# Designing a minibinder against a Streptomyces DUF6415 protein

The starting design is a helical minibinder of 81 residues, set against a DUF6415 family natural product biosynthesis protein from Streptomyces mexicanus. All structures and binding outcomes here are computed, not measured.

Target: MSPGSSAAGGQGQRLLDIAPMRRSALRLLGDAGPEPAPVEVEALIHRIRADVKALIPEVEKAAQARPDDDIARYCALACVGEAGLRLNARLTGAATPLSLARRLARCLFALCEHYESLAEPMVCVLCDGGITDGEDSAPYGQITETGVVKSSRAHRGCLPQRRFR

Starting binder: MTIFEALNKILEILKKQFANVKDPEDEIDREFKRFEEYAEAVEEHLEEDDEDDDETTQEKLAKAFNKLFKKINEALEKKKK

Here is the predicted structure of the unmutated complex.
Amino acid sequence: MSPGSSAAGGQGQRLLDIAPMRRSALRLLGDAGPEPAPVEVEALIHRIRADVKALIPEVEKAAQARPDDDIARYCALACVGEAGLRLNARLTGAATPLSLARRLARCLFALCEHYESLAEPMVCVLCDGGITDGEDSAPYGQITETGVVKSSRAHRGCLPQRRFR
Amino acid sequence: MTIFEALNKILEILKKQFANVKDPEDEIDREFKRFEEYAEAVEEHLEEDDEDDDETTQEKLAKAFNKLFKKINEALEKKKK
Repeated sequence: MSPGSSAAGGQGQRLLDIAPMRRSALRLLGDAGPEPAPVEVEALIHRIRADVKALIPEVEKAAQARPDDDIARYCALACVGEAGLRLNARLTGAATPLSLARRLARCLFALCEHYESLAEPMVCVLCDGGITDGEDSAPYGQITETGVVKSSRAHRGCLPQRRFR
Repeated sequence: MTIFEALNKILEILKKQFANVKDPEDEIDREFKRFEEYAEAVEEHLEEDDEDDDETTQEKLAKAFNKLFKKINEALEKKKK
């Protein structure tokens, strides 16, 4: 199942195909289509657990490659921690197979989002230029007009300061 | 690292980034305290039986960030004259 993977040595090469993982999650989280039958829910739980288990170490590795003051690094690591707990979760009194499947699907979807985001080159939120290895950068939170937070970085020289004078 | 540790790292980074923003009514500090309280309780919250609360940590973090950055942005706008 994992042919010719590991030691690619290049940047940007990814081993996991997350498109089917995202589709499995969306099968449970979307509003379209009929609700899955109980047997399909059980099959989805098994598939999603396998996908989460496979994706956790990859997201963790990608996050740990980011600078140690990086917000996105720690958002991803928090997601990894939650996914790990959900994999091993005890049954709750409110849990049905479908509700359990949906909780796992939300974890898988979030892991997919982090996997893709961390695979992209770092970009300065202030100048839109790339941030290469060794370049001086700092965390810089960005708030969009919709209030959606993006964890990001900026070149230290792009930060709002009076340092230009 | 645990969920708690990761959230605390985020908190430390943000506090450092915005340490020089004036906060005369402690609005930003209150949002940092709410985030800290969430971070202290997050793993217990994940174990609670609540059918209506299927949100992931990622989704809850996004809401917490939105509230925090809204207050920071408001404070920065008030300081520009």

The binder's first helix lies along target residues Y74 to L85, while its third helix and the following loop face target R86 and R103. Its fourth helix touches target E82, R106 and the loop around G141. Each mutant is built on the working design, the best so far, and compared with it. Mutations always refer to the binder.

## L46→M + L61→Y

What happens when L46, against target E82 and L85, and L61, grazing target A78, are replaced?

Prediction: The mutant scores about level, and the working design stays. M46 keeps L85 but loses E82 and a backbone hydrogen bond to R86, while Y61 finds no lasting partner. Those contacts seem dispensable.

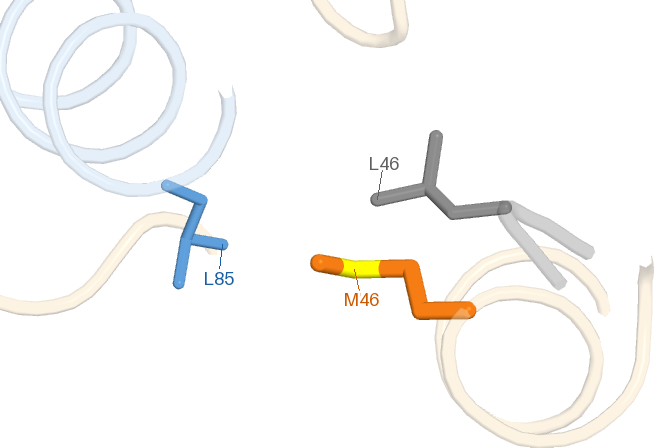
L46→M beside target L85, with the old binder overlaid on the new pose; in close-ups, old side chains are gray, new ones orange and target residues blue. Throughout, dashed lines are the polar contacts of just the one model drawn; some don't hold up in repeat predictions, and the text doesn't count them.

## A6→G + I10→Y

A6 rests on target L77 and A78, and I10 on target Y74 and C75. How do glycine and tyrosine fare there?

Prediction: Binding is far weaker, and no reliable pose emerges. Glycine may loosen the helix, or tyrosine may be too bulky for this patch.

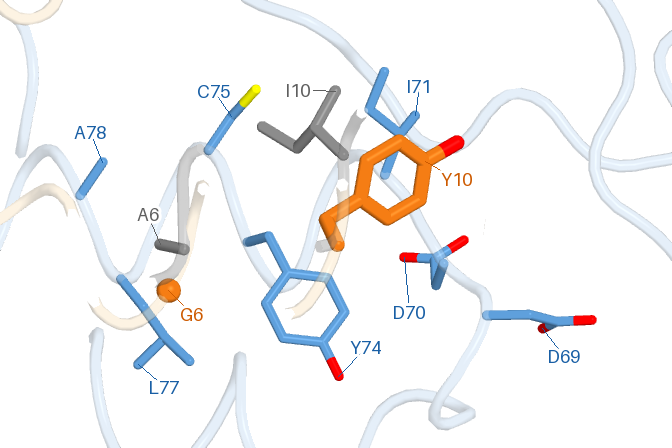
I10→Y and A6→G near target Y74, C75, L77 and A78.

## K9→Y + I13→L + E51→D

K9 touches target Y74, I13 sits among target D69, I71, Y74 and P139, and E51 meets target A94. What follows from changing all three?

Prediction: This mutant scores far below the working design. Y9 adds a hydrogen bond to the target's D68 backbone, but L13 loses I71 and P139, and D51 makes only glancing contact. Poorer packing along the first helix may outweigh the new bond.

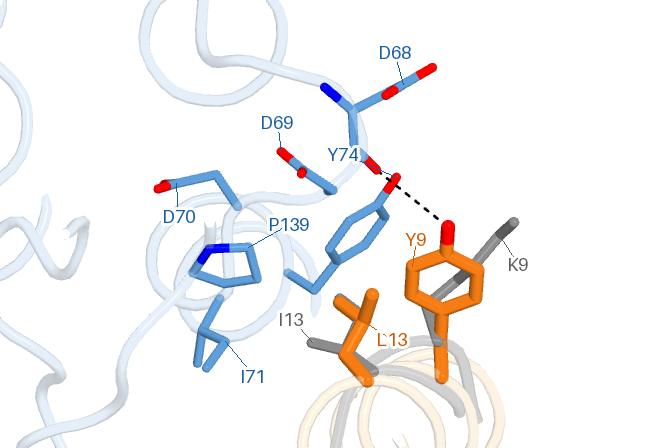
I13→L and K9→Y near target D68, I71, Y74 and P139.

## D49→Y + L61→K

What if D49, hydrogen-bonded to target T92, becomes aromatic, and L61, near target A78, becomes charged?

Prediction: Much weaker binding is expected. The pose shifts, Y49 has no steady partner, and K61 bonds to the target's C75 backbone. A charge on this largely nonpolar face may be costly.

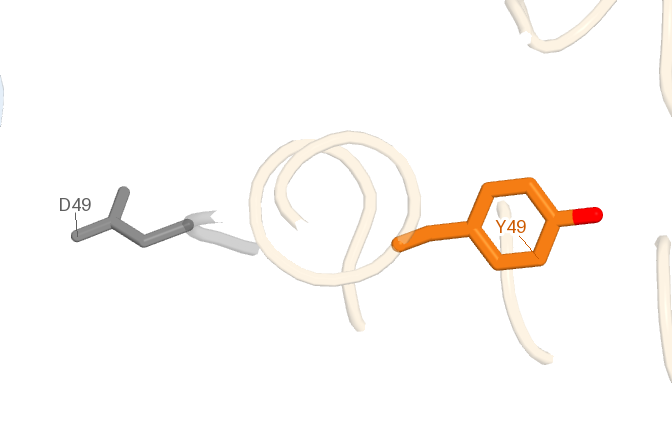
D49→Y with the old binder overlaid on the new pose and no target residue close enough to draw.

## Q17→M + T56→S

Q17 brushes target I71 and P139 to G141, while T56 lies against target R106 and C107. What do methionine and serine do?

Prediction: The pair scores below the working design. M17 settles against P139 and Y140, but S56 loses C107, perhaps for lack of threonine's methyl group.

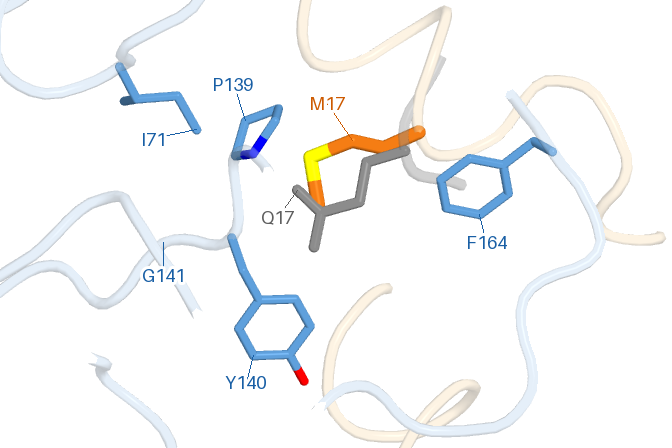
Q17→M near target I71, P139 and Y140.

## I13→M + E43→Q + E51→Q

What if I13, between target Y74 and P139, becomes methionine while E43 and E51, near target L85 and A94 respectively, lose their charges?

Prediction: Computed binding is far weaker. Neither glutamine holds the target, and M13 loses P139, as L13 did. Isoleucine's shape may suit this pocket, though other mutations accompany both replacements.

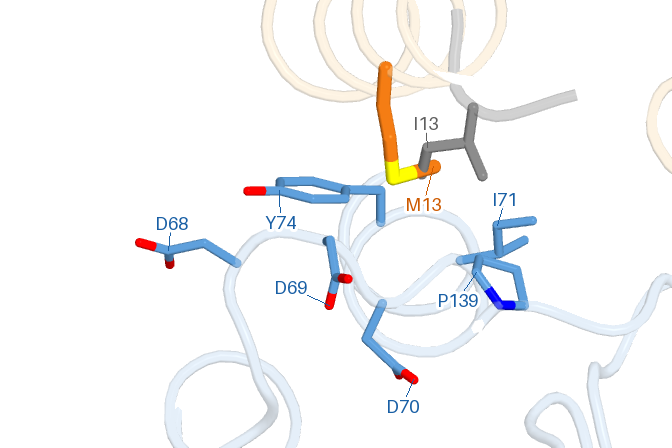
I13→M among target D69, I71, Y74 and P139.

## D50→L + T57→I + Q58→A

D50 bonds through its backbone to target R103, T57 hydrogen-bonds to target E82, and Q58 reaches target A110 and H114. How do three nonpolar replacements fare?

Prediction: The mutant scores above the working design and replaces it. L50 packs against target L85 and R86 and makes a backbone bond to R86, while binder E51 takes over the bond to R103. I57 keeps its backbone bond to E82, which A58 only grazes. Added nonpolar packing and less acid near E82 may help, but no single mutation can be credited.

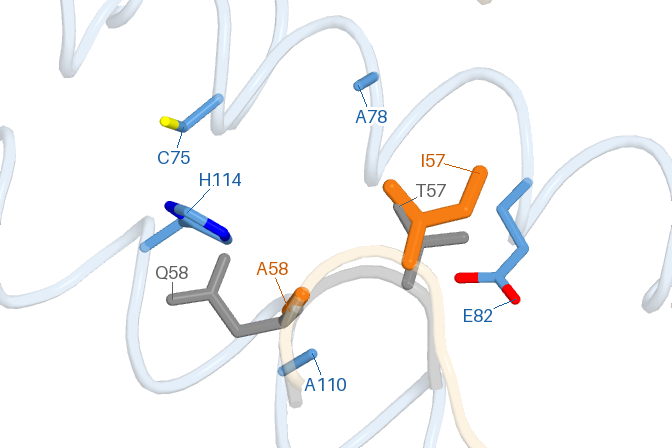
Q58→A and T57→I near target E82, A110 and H114.

## I57→H + K79→F

I57 holds target E82 through packing and a backbone bond, and K79 touches target F164. What do two rings bring?

Prediction: Binding comes out weaker. H57 adds a hydrogen bond to E82, but F79 does not engage F164, and binder I13 loses target I71. The new bond apparently fails to offset the lost packing.

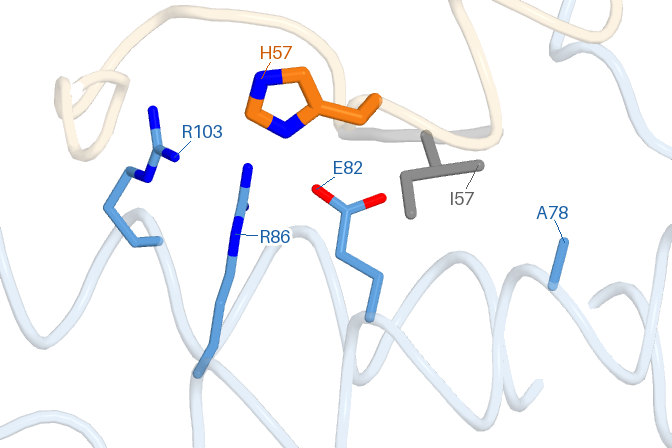
I57→H near target A78, E82 and R86.

## I3→F + Q17→L + N66→S

I3 covers target G81 and E82, while Q17 and N66 hydrogen-bond to the target backbone at P139 and G147. What does replacing them do?

Prediction: The score falls below the working design's. F3 moves to target A78, and both hydrogen bonds disappear. Either the altered packing or the lost bonds could be responsible.

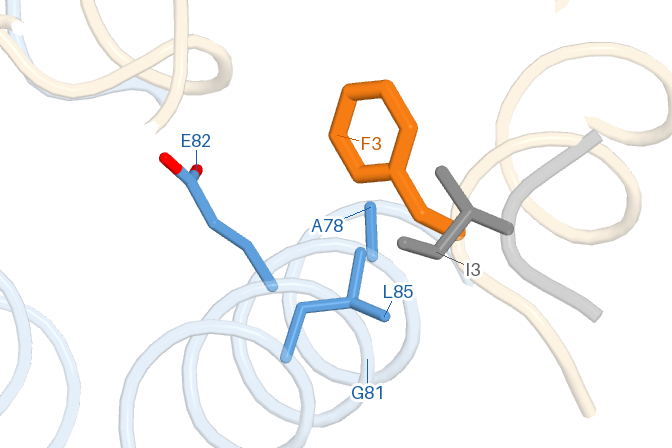
I3→F near target A78, G81 and E82.

## I3→L + D53→W

What about leucine for I3, on target G81 and E82, with tryptophan for D53, whose backbone bonds to target R86?

Prediction: Modelled binding is weaker. L3 trades G81 for A78, W53 finds no steady contact, and binder L50 stops packing against R86. A small acid probably suits this arginine-rich area better than a large ring.

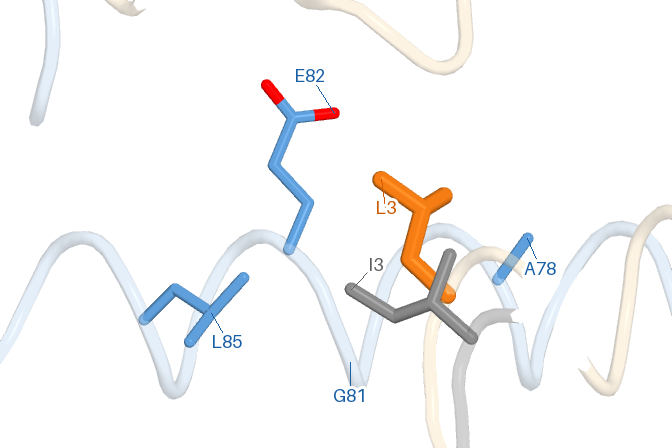
I3→L near target A78, G81 and E82.

## L7→V + L76→R

L7 skims target A78, and L76 leans on target F164. How does the design respond to valine and arginine?

Prediction: It scores below the working design. Neither new residue keeps a target contact. Both leucines may also support the binder's own fold.

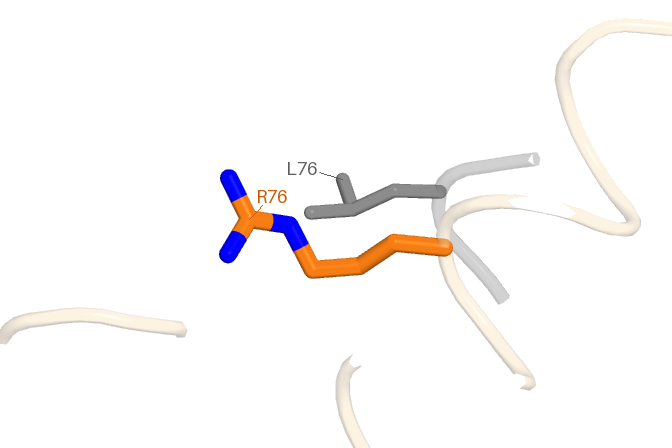
L76→R with the old binder overlaid on the new pose and no target residue close enough to draw.

## L50→E + E59→Y

L50 lies on target L85 and R86, and E59 forms a salt bridge with target R106. What if they become glutamate and tyrosine?

Prediction: Far weaker binding is computed. The pose shifts, and both positions lose hold of the target. Nonpolar packing and a charge pair vanish together, and either could matter.

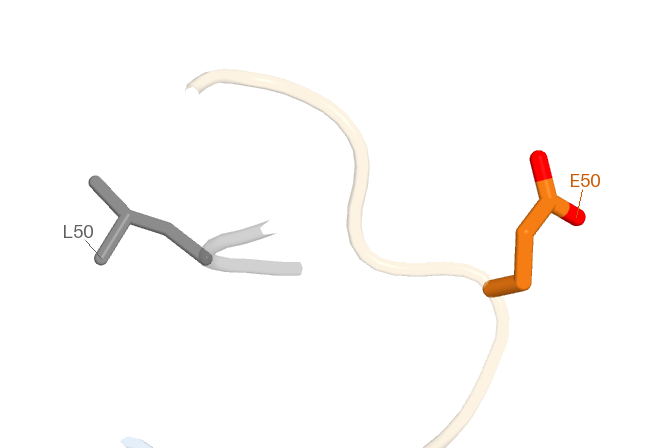
L50→E with the old binder overlaid on the new pose and no target residue close enough to draw.

## V21→A + D49→E

Neither V21 nor D49 steadily touches the target in the working design. What comes of changing them?

Prediction: Binding is stronger, and this mutant becomes the working design. A21 stays off the target, and E49 just reaches target R86. The longer acid may help electrostatically, but the contacts explain little.

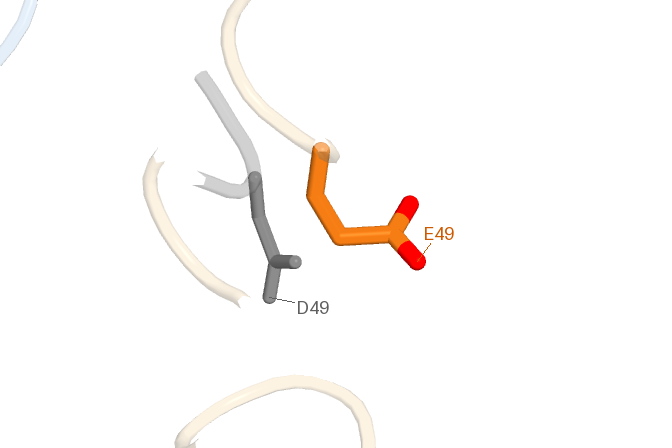
D49→E, with no target residue close enough to draw.

## L50→F + E59→R

L50 now contacts target R86, and E59 target T146. What do a ring and a reversed charge do?

Prediction: The result scores far below the working design. F50 packs against R86 without the backbone bond, R59 only brushes T146, and binder D53 loses its bonds to target S99 and R103. Extra bulk or positive charge may unsettle the binder's acidic loop.

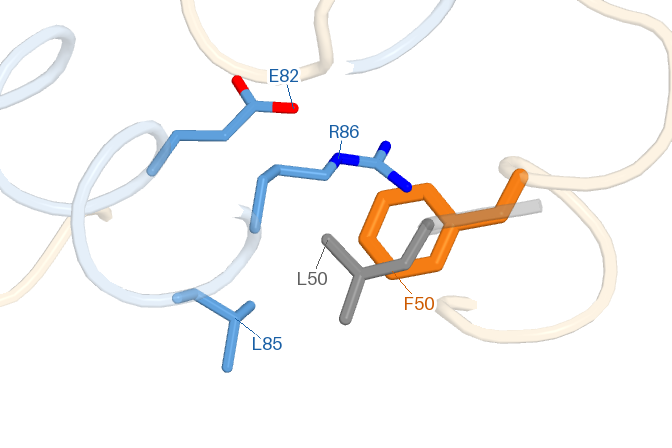
L50→F near target E82, L85 and R86.

## D54→Y + T56→Y + F65→P

D54 bonds through its backbone to target R106, T56 touches target E82 and R106, and F65 meets target I143. What happens with two tyrosines and a proline?

Prediction: Binding is much weaker. In a shifted pose, Y54 lies against target R86 and R103, Y56 loses contact, and P65 meets target C75. Proline probably distorts the fourth helix, and the tyrosines may crowd the loop.

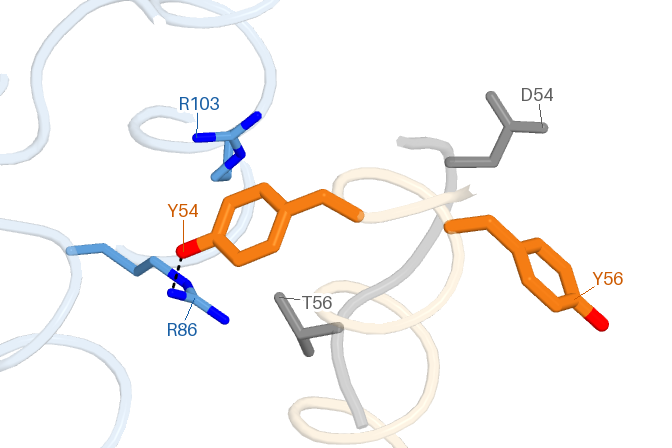
D54→Y and T56→Y near target R86 and R103, with the old binder overlaid on the new pose.

## I10→V + Q17→M + N66→A

I10 sits on target Y74 and C75, Q17 grazes target P139 and Y140, and N66 bonds to the target backbone at I143 and T144. How does this trio of mutations fare?

Prediction: Binding is essentially unchanged, so the working design stays. V10 contacts target I71 and Y74, M17 contacts P139 and I143, and A66 skims E145. New packing may balance the lost hydrogen bonds.

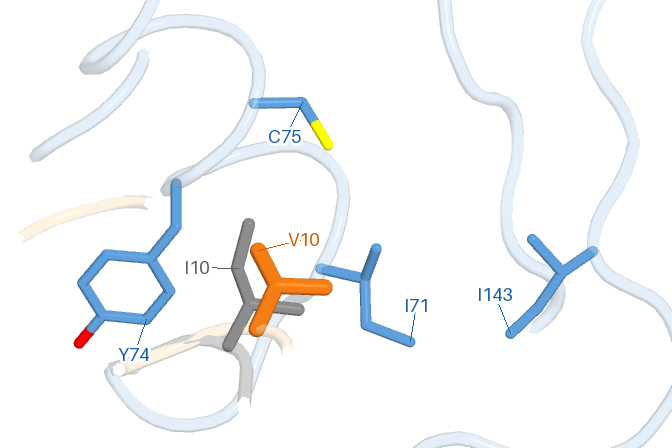
I10→V near target I71, Y74 and C75.

## What this target wants from a binder

The best design carries V21→A + D49→E + D50→L + T57→I + Q58→A. It scores far above the start and has a confidently predicted interface.

Final binder: MTIFEALNKILEILKKQFANAKDPEDEIDREFKRFEEYAEAVEEHLEEELEDDDETIAEKLAKAFNKLFKKINEALEKKKK

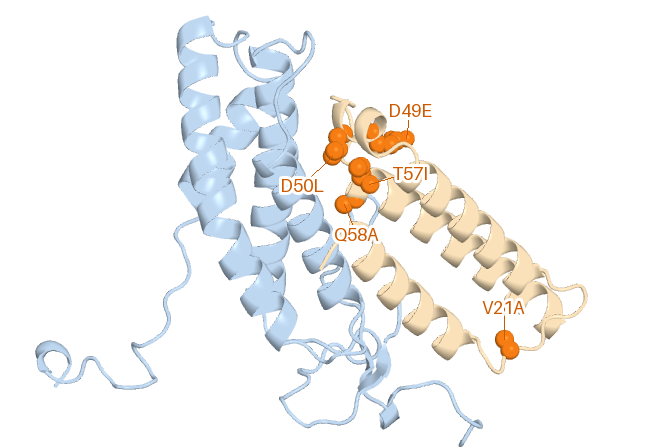
The final complex, with the target pale blue, the binder pale orange and side chains that differ from the start as orange spheres.

The predictions favor compact nonpolar residues on the binder's first helix, where I3, A6, I10 and I13 cover the target from I71 to E82. Valine appears tolerable at position 10.

Near target R86, R103 and R106, they favor leucine at binder position 50 amid acidic residues. D53 forms a salt bridge with R103, and E51 and D54 contribute backbone bonds. Binder I57 and A58 hold target E82 through their backbones, so polar side chains seem unnecessary there. Binder F65 and F69 pack against the target's G141 to I143 loop, while N66's hydrogen bonds appear replaceable.

Most mutations come in groups, so the cautions are tentative. The predictions argue against glycine or proline in the contacting helices, large rings at binder positions 10, 50, 53, 54 and 56, replacing I13, and positive charge at 59 or 61.